The target is a DUF2622 domain-containing protein from Enterobacterales, possibly a single domain of it.

Target sequence: MARSTFTVRVQLHEADWAQYEKLHAKMEESGYARQVTAESGTTYFLPDGEFSIRSSRQEGEIADEVITIANGVKDNACAVVTKSAGRAIRGLRKA

Starting nanobody, numbered sequentially rather than by an antibody scheme: EVQLVESGGGVVQPGGSLRLSCVASRITFPIKVMAWYRQTPGNQRDWLATIHLSGSAIYADSVKGRFTVSRDNAKNTVYLQMNSLRPEDTALYYCRDNIEDYWGQGTLVTVSS

All structures here are computed, and calculation rather than measurement decides whether a substitution strengthens binding, weakens it or leaves it alone.

What happens when the starting nanobody takes T50W in CDR2 together with D101E in CDR3? The variant scores far below its parent and has no reliable modelled pose. In the parent, T50 hydrogen-bonds to the target's E65. The binder's D101 forms a salt bridge and a backbone hydrogen bond with the target's R3, rests against its S55 and S56, and hydrogen-bonds to that S56. Tryptophan may be too bulky for the threonine's place, and glutamate may carry the charge too far out, but the pair cannot tell us which matters. Neither is kept.

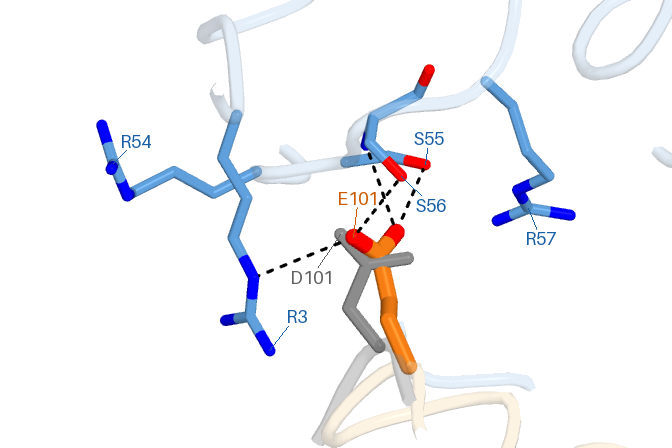
D101E beside the target's R3 and R54 to R57, with the old side chain in gray, the new one in orange and target residues in blue. In every panel, a dashed line is a polar contact in that particular model; a bond that most other predictions lack is treated as absent in the text.

How does I58K, in CDR2, compare with the starting design? The calculation strongly disfavors it. The binder's I58 lies against T68 and I69 on a target helix, and with lysine there the complex has no dependable pose. A likely reason is that a flexible, charged side chain is a poor replacement for a compact hydrocarbon on this largely nonpolar patch.

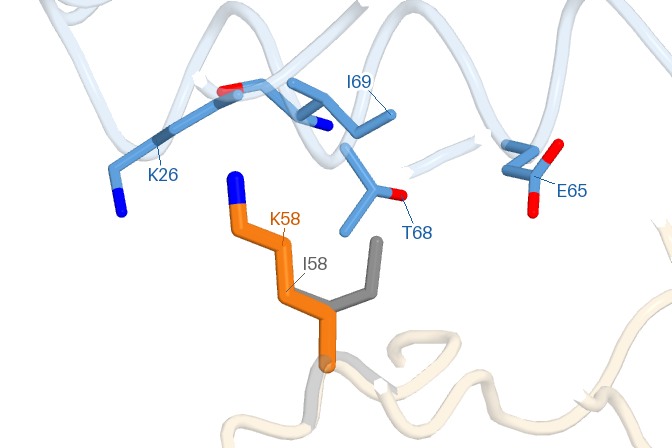
I58K laid onto the parent's pose, near the target's K26, E65, T68 and I69.

What does I99R do in CDR3? It scores far below the parent, and the model cannot place it on the target with confidence. The binder's I99 only grazes the target's S30 and G31, so the contacts do not explain so large a drop. The isoleucine may help shape its own loop.

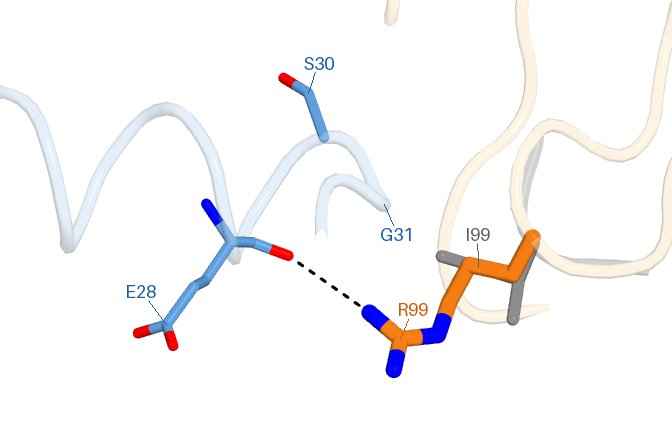
I99R with the target's E28, S30 and G31.

Next is D101N, which swaps an acid for its amide: how does it fare? This variant is heavily disfavored and yields no trustworthy pose. Asparagine is about the size of aspartate and can still hydrogen-bond, but it cannot form the salt bridge with the target's R3. It also turns an acceptor oxygen into a donor group, which may upset the bonding to the target's S56. Size alone is evidently not enough here.

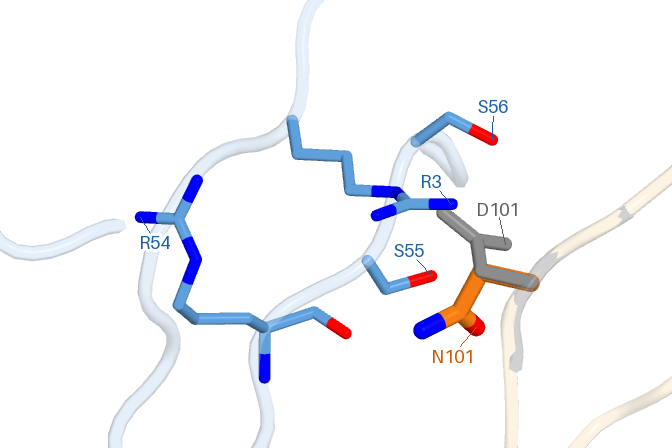
D101N laid onto the parent's pose, beside the target's R3, R54, S55 and S56.

What is the effect of I58T? The variant falls far below the parent, with no well-defined placement on the target. Threonine branches close to the backbone as isoleucine does, but it is shorter and carries a hydroxyl. As with lysine, the result suggests that the target's T68 and I69 are better covered by a fully nonpolar side chain.

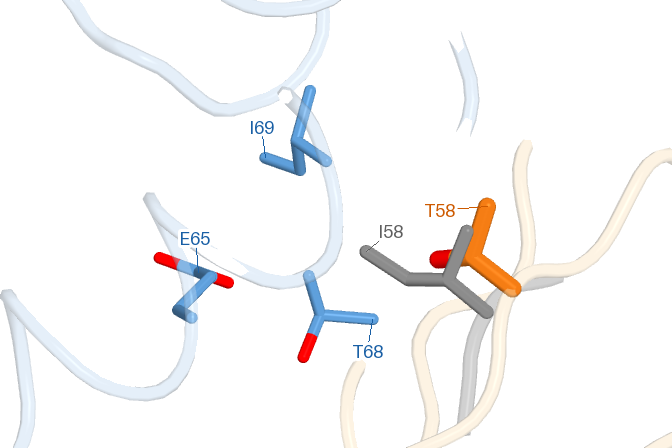
I58T near the target's E65, T68 and I69.

And I99V, which shortens the side chain by one carbon? The calculation puts it far below the parent and finds no convincing pose. The light touch of I99 on the target's S30 and G31 again offers no explanation. Since both a larger and a smaller residue fare badly, the CDR3 conformation may depend on isoleucine itself, though that is only an inference.

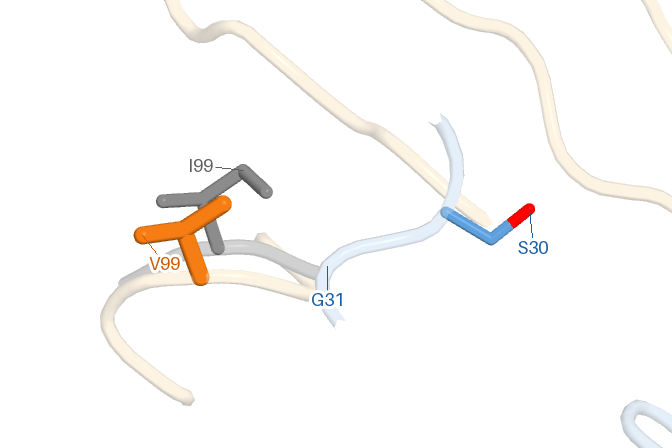
I99V beside the target's S30 and G31.

Where does Y102E, also in CDR3, stand? It scores far above the starting design. The binder's Y102 has no lasting contact with the target, whereas E102 forms a salt bridge with the target's R3, the arginine that D101 already engages. Arginine's broad, positively charged tip can serve more than one carboxylate, so the gain plausibly comes from giving an idle position a complementary charge. This variant becomes the parent.

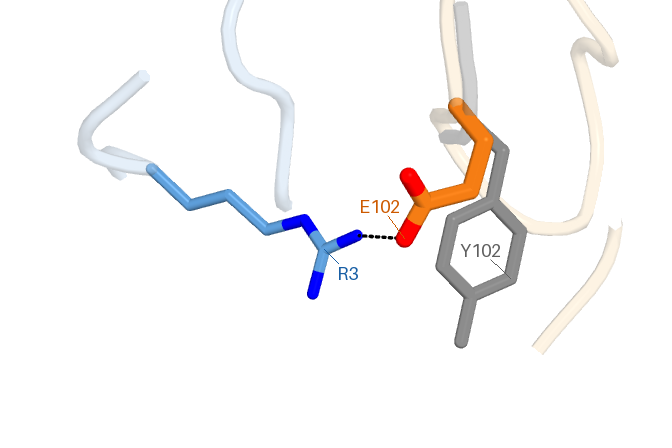
Y102E with the target's R3.

With E102 in place, what comes of S56T in the binder's CDR2? It scores below the parent. The serine just brushes the target's E29, and the threonine makes no consistent contact, although the binder's H52 gains packing against the target's S30. These small shifts do not clearly account for the decline, and serine stays.

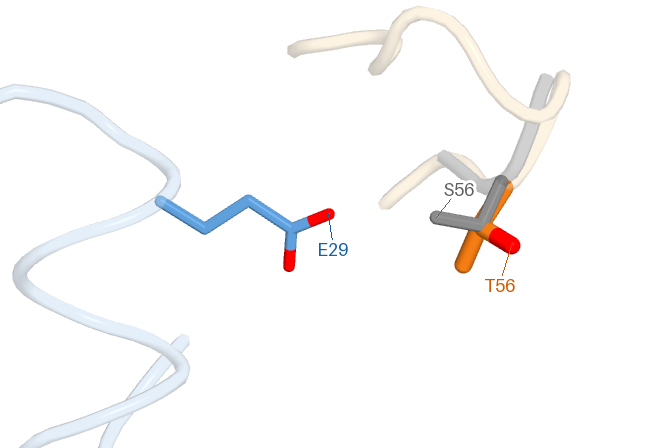
The binder's S56T near the target's E29.

How do I58M and D101G fare as a pair? The calculation disfavors them by a wide margin and settles on no reliable pose. Glycine removes the side chain that pairs with the target's R3 and bonds to its S56, while methionine puts a more flexible chain where isoleucine meets the target's T68 and I69. Given D101N, losing the aspartate could be sufficient, so methionine cannot be judged separately.

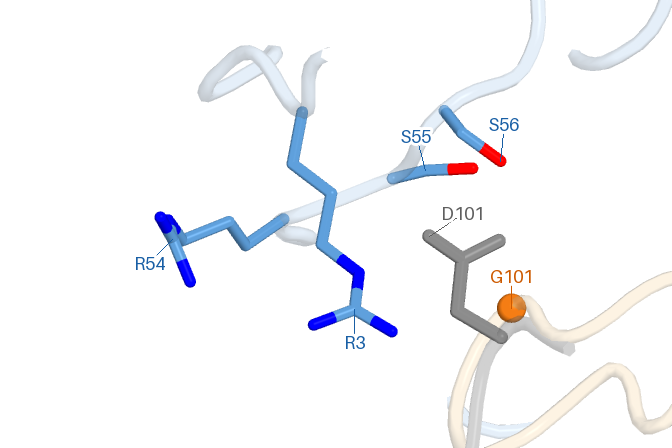
D101G laid onto the parent's pose, with the target's R3, R54, S55 and S56.

What about D101S alone? This variant lands far below the parent and lacks a credible pose. Serine offers a hydroxyl but has neither the charge nor the reach of aspartate. E102 is present and still does not make up for the change, which suggests that D101 supplies a particular geometry against the target's R3, S55 and S56 as well as a negative charge.

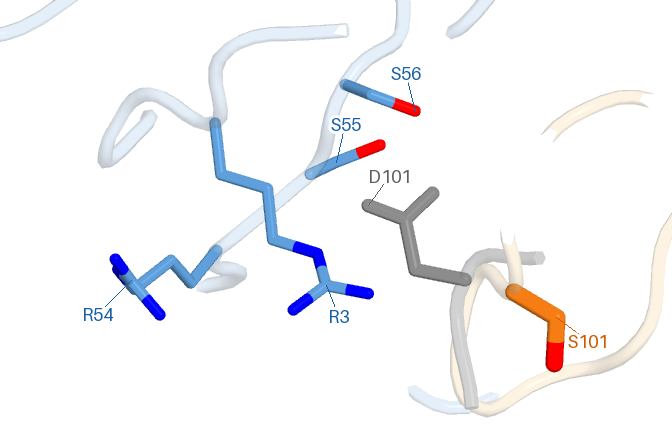
D101S laid onto the parent's pose, next to the target's R3, R54, S55 and S56.

How does the calculation treat N98E, in CDR3? It disfavors the variant strongly, leaving the binding pose uncertain. In the parent, the binder's N98 hydrogen-bonds to the backbone of the target's S30 and to its E65. An amide can donate hydrogen bonds, which a charged carboxylate cannot. Glutamate probably forfeits that role while bringing a like charge close to E65.

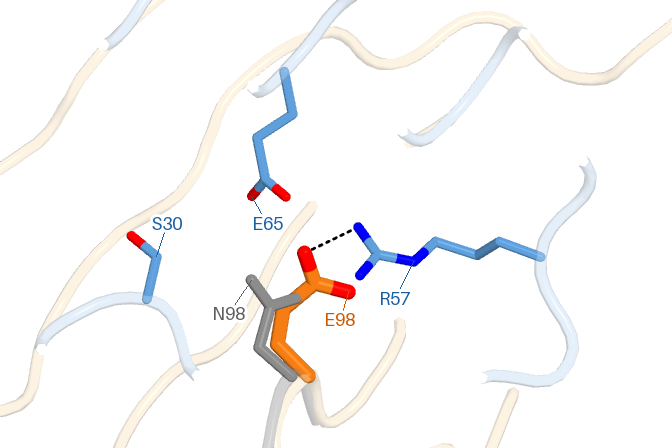
N98E among the target's S30, R57 and E65.

What follows from combining R96K and N98D in the same loop? The pair scores far below the parent, without a dependable pose. The binder's R96 hydrogen-bonds to the target's S55 and lies against its R57 despite their like charges, an arrangement that arginine's flat tip can allow and lysine may not. Aspartate at 98 has asparagine's length but, like glutamate, would present an acid to the target's E65. Either substitution could be responsible.

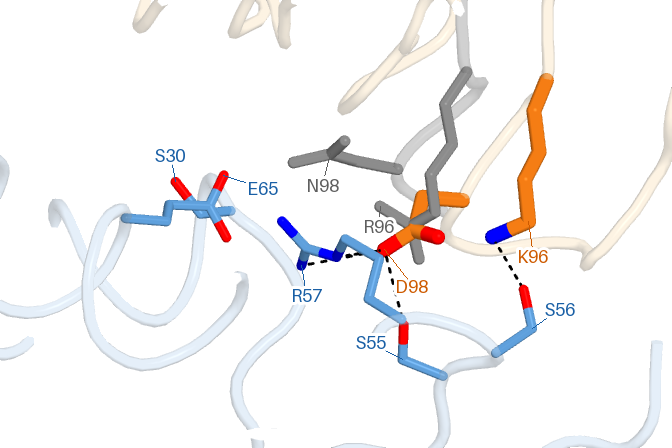
R96K and N98D with the target's S30, S55, S56, R57 and E65.

What is the result of V33T in CDR1 together with S56Y in CDR2? The calculation favors this variant over the parent. The binder's V33 packs against the target's S30, and the similarly shaped T33 keeps that contact while adding a hydrogen bond to the backbone of the target's E29. At binder position 56, the serine's glancing contact with E29 gives way to an equally light one between tyrosine and the target's K26. The hydrogen bond is an appealing explanation, but this comparison cannot divide the credit. Both substitutions are carried forward.

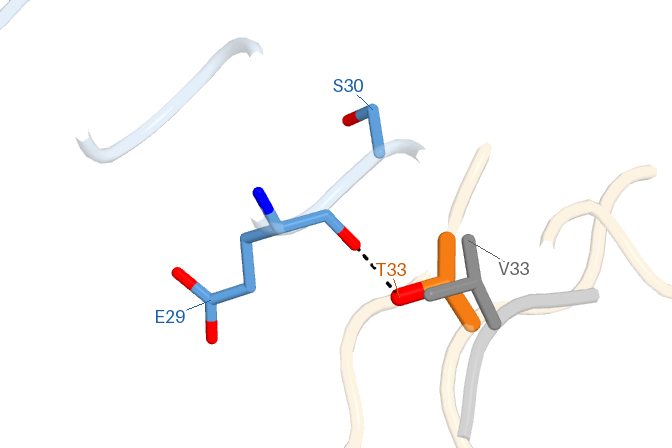
V33T beside the target's E29 and S30.

On that background, how does H52Y in CDR2 perform? It scores above the parent. The binder's H52 hydrogen-bonds to the target's E29 and S30 and packs against E29. Tyrosine gives up the bond to E29 but keeps one to S30, and it lies across K26, E29 and S30. The larger ring seems to cover more of this helix while still offering a polar group. The variant becomes the new parent.

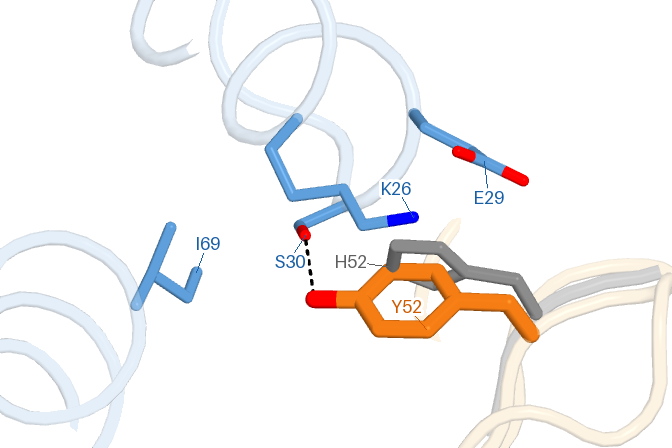
H52Y with the target's K26, E29, S30 and I69.

What difference does Y59L make in CDR2? The variant scores about level with the parent. Tyrosine and leucine both make only marginal contact with the target's T68, so this position appears to contribute little to the interface, unlike its neighbor I58. The parent keeps Y59.

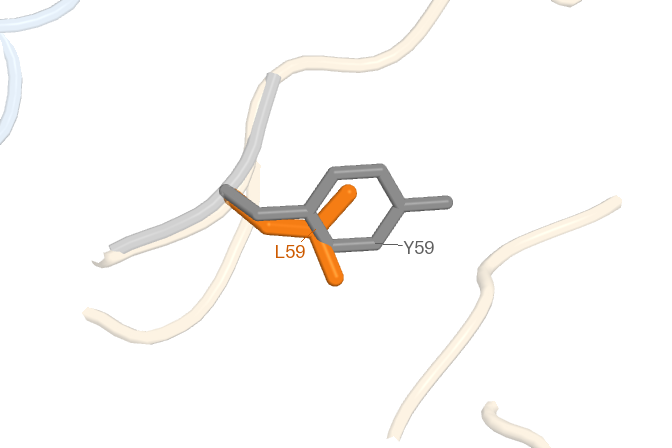
Y59L, with no target residue close enough to be drawn.

What happens when T33V restores the original valine? The variant scores below the parent. The hydrogen bond from the binder's T33 to the backbone of the target's E29 is lost, and valine merely skims that residue. A hydrogen bond gained between the binder's R96 and the target's S55 does not compensate. Because the two side chains are nearly the same shape, this comparison points to the hydroxyl as useful in its own right. T33 stays, and the separate worth of Y56 remains unknown.

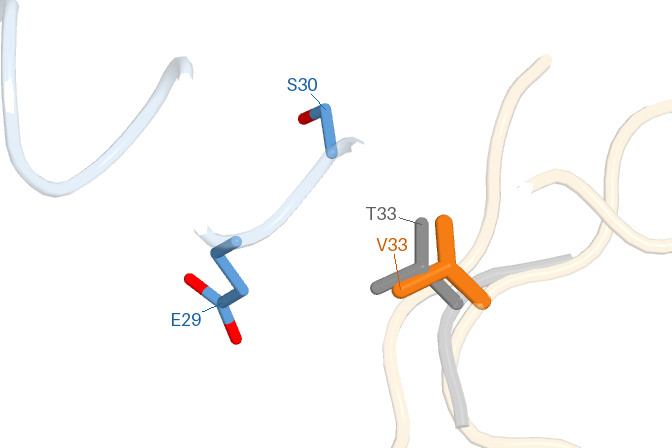
T33V next to the target's E29 and S30.

How does Y52I compare? It is strongly disfavored. Isoleucine still packs against the target's E29 but loses tyrosine's contacts with K26 and S30, including the hydrogen bond. The binder's R96 again picks up a bond to the target's S55, without offsetting the loss. Being nonpolar is apparently insufficient at a position where the ring's reach and a polar group are both put to use.

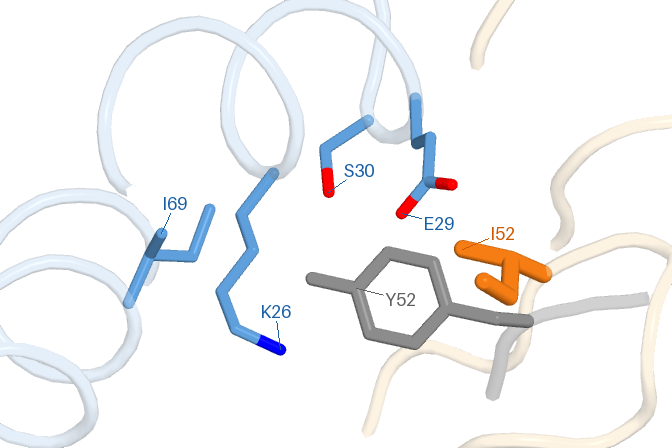
Y52I with the target's K26, E29, S30 and I69.

Where does I58L, an exchange between isomers, come out? It scores below the parent, a milder drop than lysine or threonine produced on the starting design. Leucine still lies against the target's T68 and I69, and the binder's R45 gains a hydrogen bond with the target's E61 through a backbone atom, so the contacts do not explain the decline. Perhaps nonpolar character preserves the pose while isoleucine's branching gives the closer fit. I58 is retained.

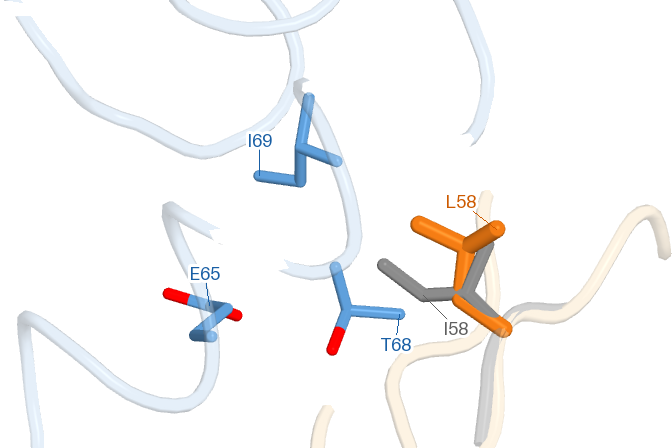
I58L against the target's E65, T68 and I69.

What does the calculation make of Y52D? It places the variant far below the parent. Aspartate loses the ring's packing along the target's K26, E29 and S30, along with the hydrogen bond to S30, and sets a negative charge near E29. The binder's T33 gains contact with S30, but the lost coverage and the likely repulsion seem to outweigh it. Y52 stays.

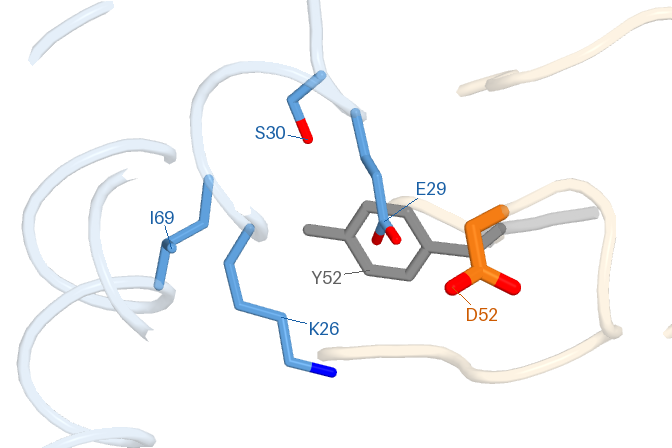
Y52D near the target's K26, E29, S30 and I69.

The best design overall carries V33T, H52Y, S56Y and Y102E. It scores far above the starting nanobody, and its interface is predicted with confidence.

Final sequence: EVQLVESGGGVVQPGGSLRLSCVASRITFPIKTMAWYRQTPGNQRDWLATIYLSGYAIYADSVKGRFTVSRDNAKNTVYLQMNSLRPEDTALYYCRDNIEDEWGQGTLVTVSS

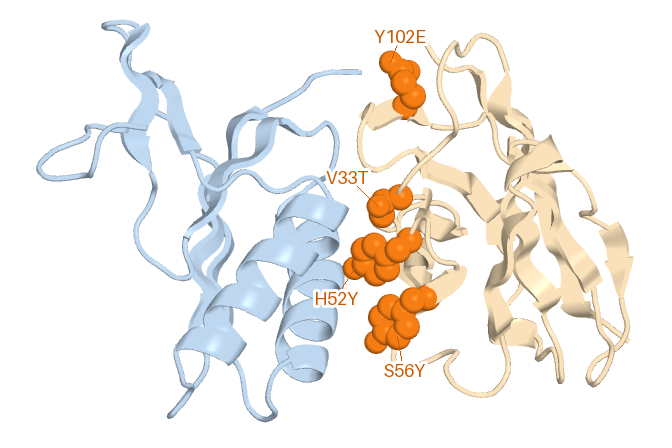
The final complex, with the target in pale blue, the binder in pale orange and the side chains that differ from the start as orange spheres.

For this target, the predictions favor a binder that meets R3 with acidic side chains: aspartate at binder position 101, which also bonds to the target's S56, and glutamate at 102. Along the target's K26, E29 and S30, they favor side chains that can both make close contact and hydrogen-bond, with tyrosine at 52 and threonine at 33. Tyrosine at 56 rests on K26 in the final model, though it is never tested alone. The target's E65 is best met by neutral hydrogen-bond donors, N98 and probably T50, and its T68 and I69 by isoleucine at 58.

The binder's framework completes the modelled interface. Y37 and W103 lie against the target's R57, as does R96 from CDR3, while Q44 bonds to the target's Q58, R45 pairs with its E61 and W47 covers its D64, E65 and T68. These framework positions are never varied, so their preferences are unknown.

The calculations argue against acids at binder positions 52 and 98, where they would face target glutamates, against a short aliphatic residue at 52, and against polar or charged residues at 58. They also favor leaving D101 and I99 unchanged, even though I99 makes little contact with the target.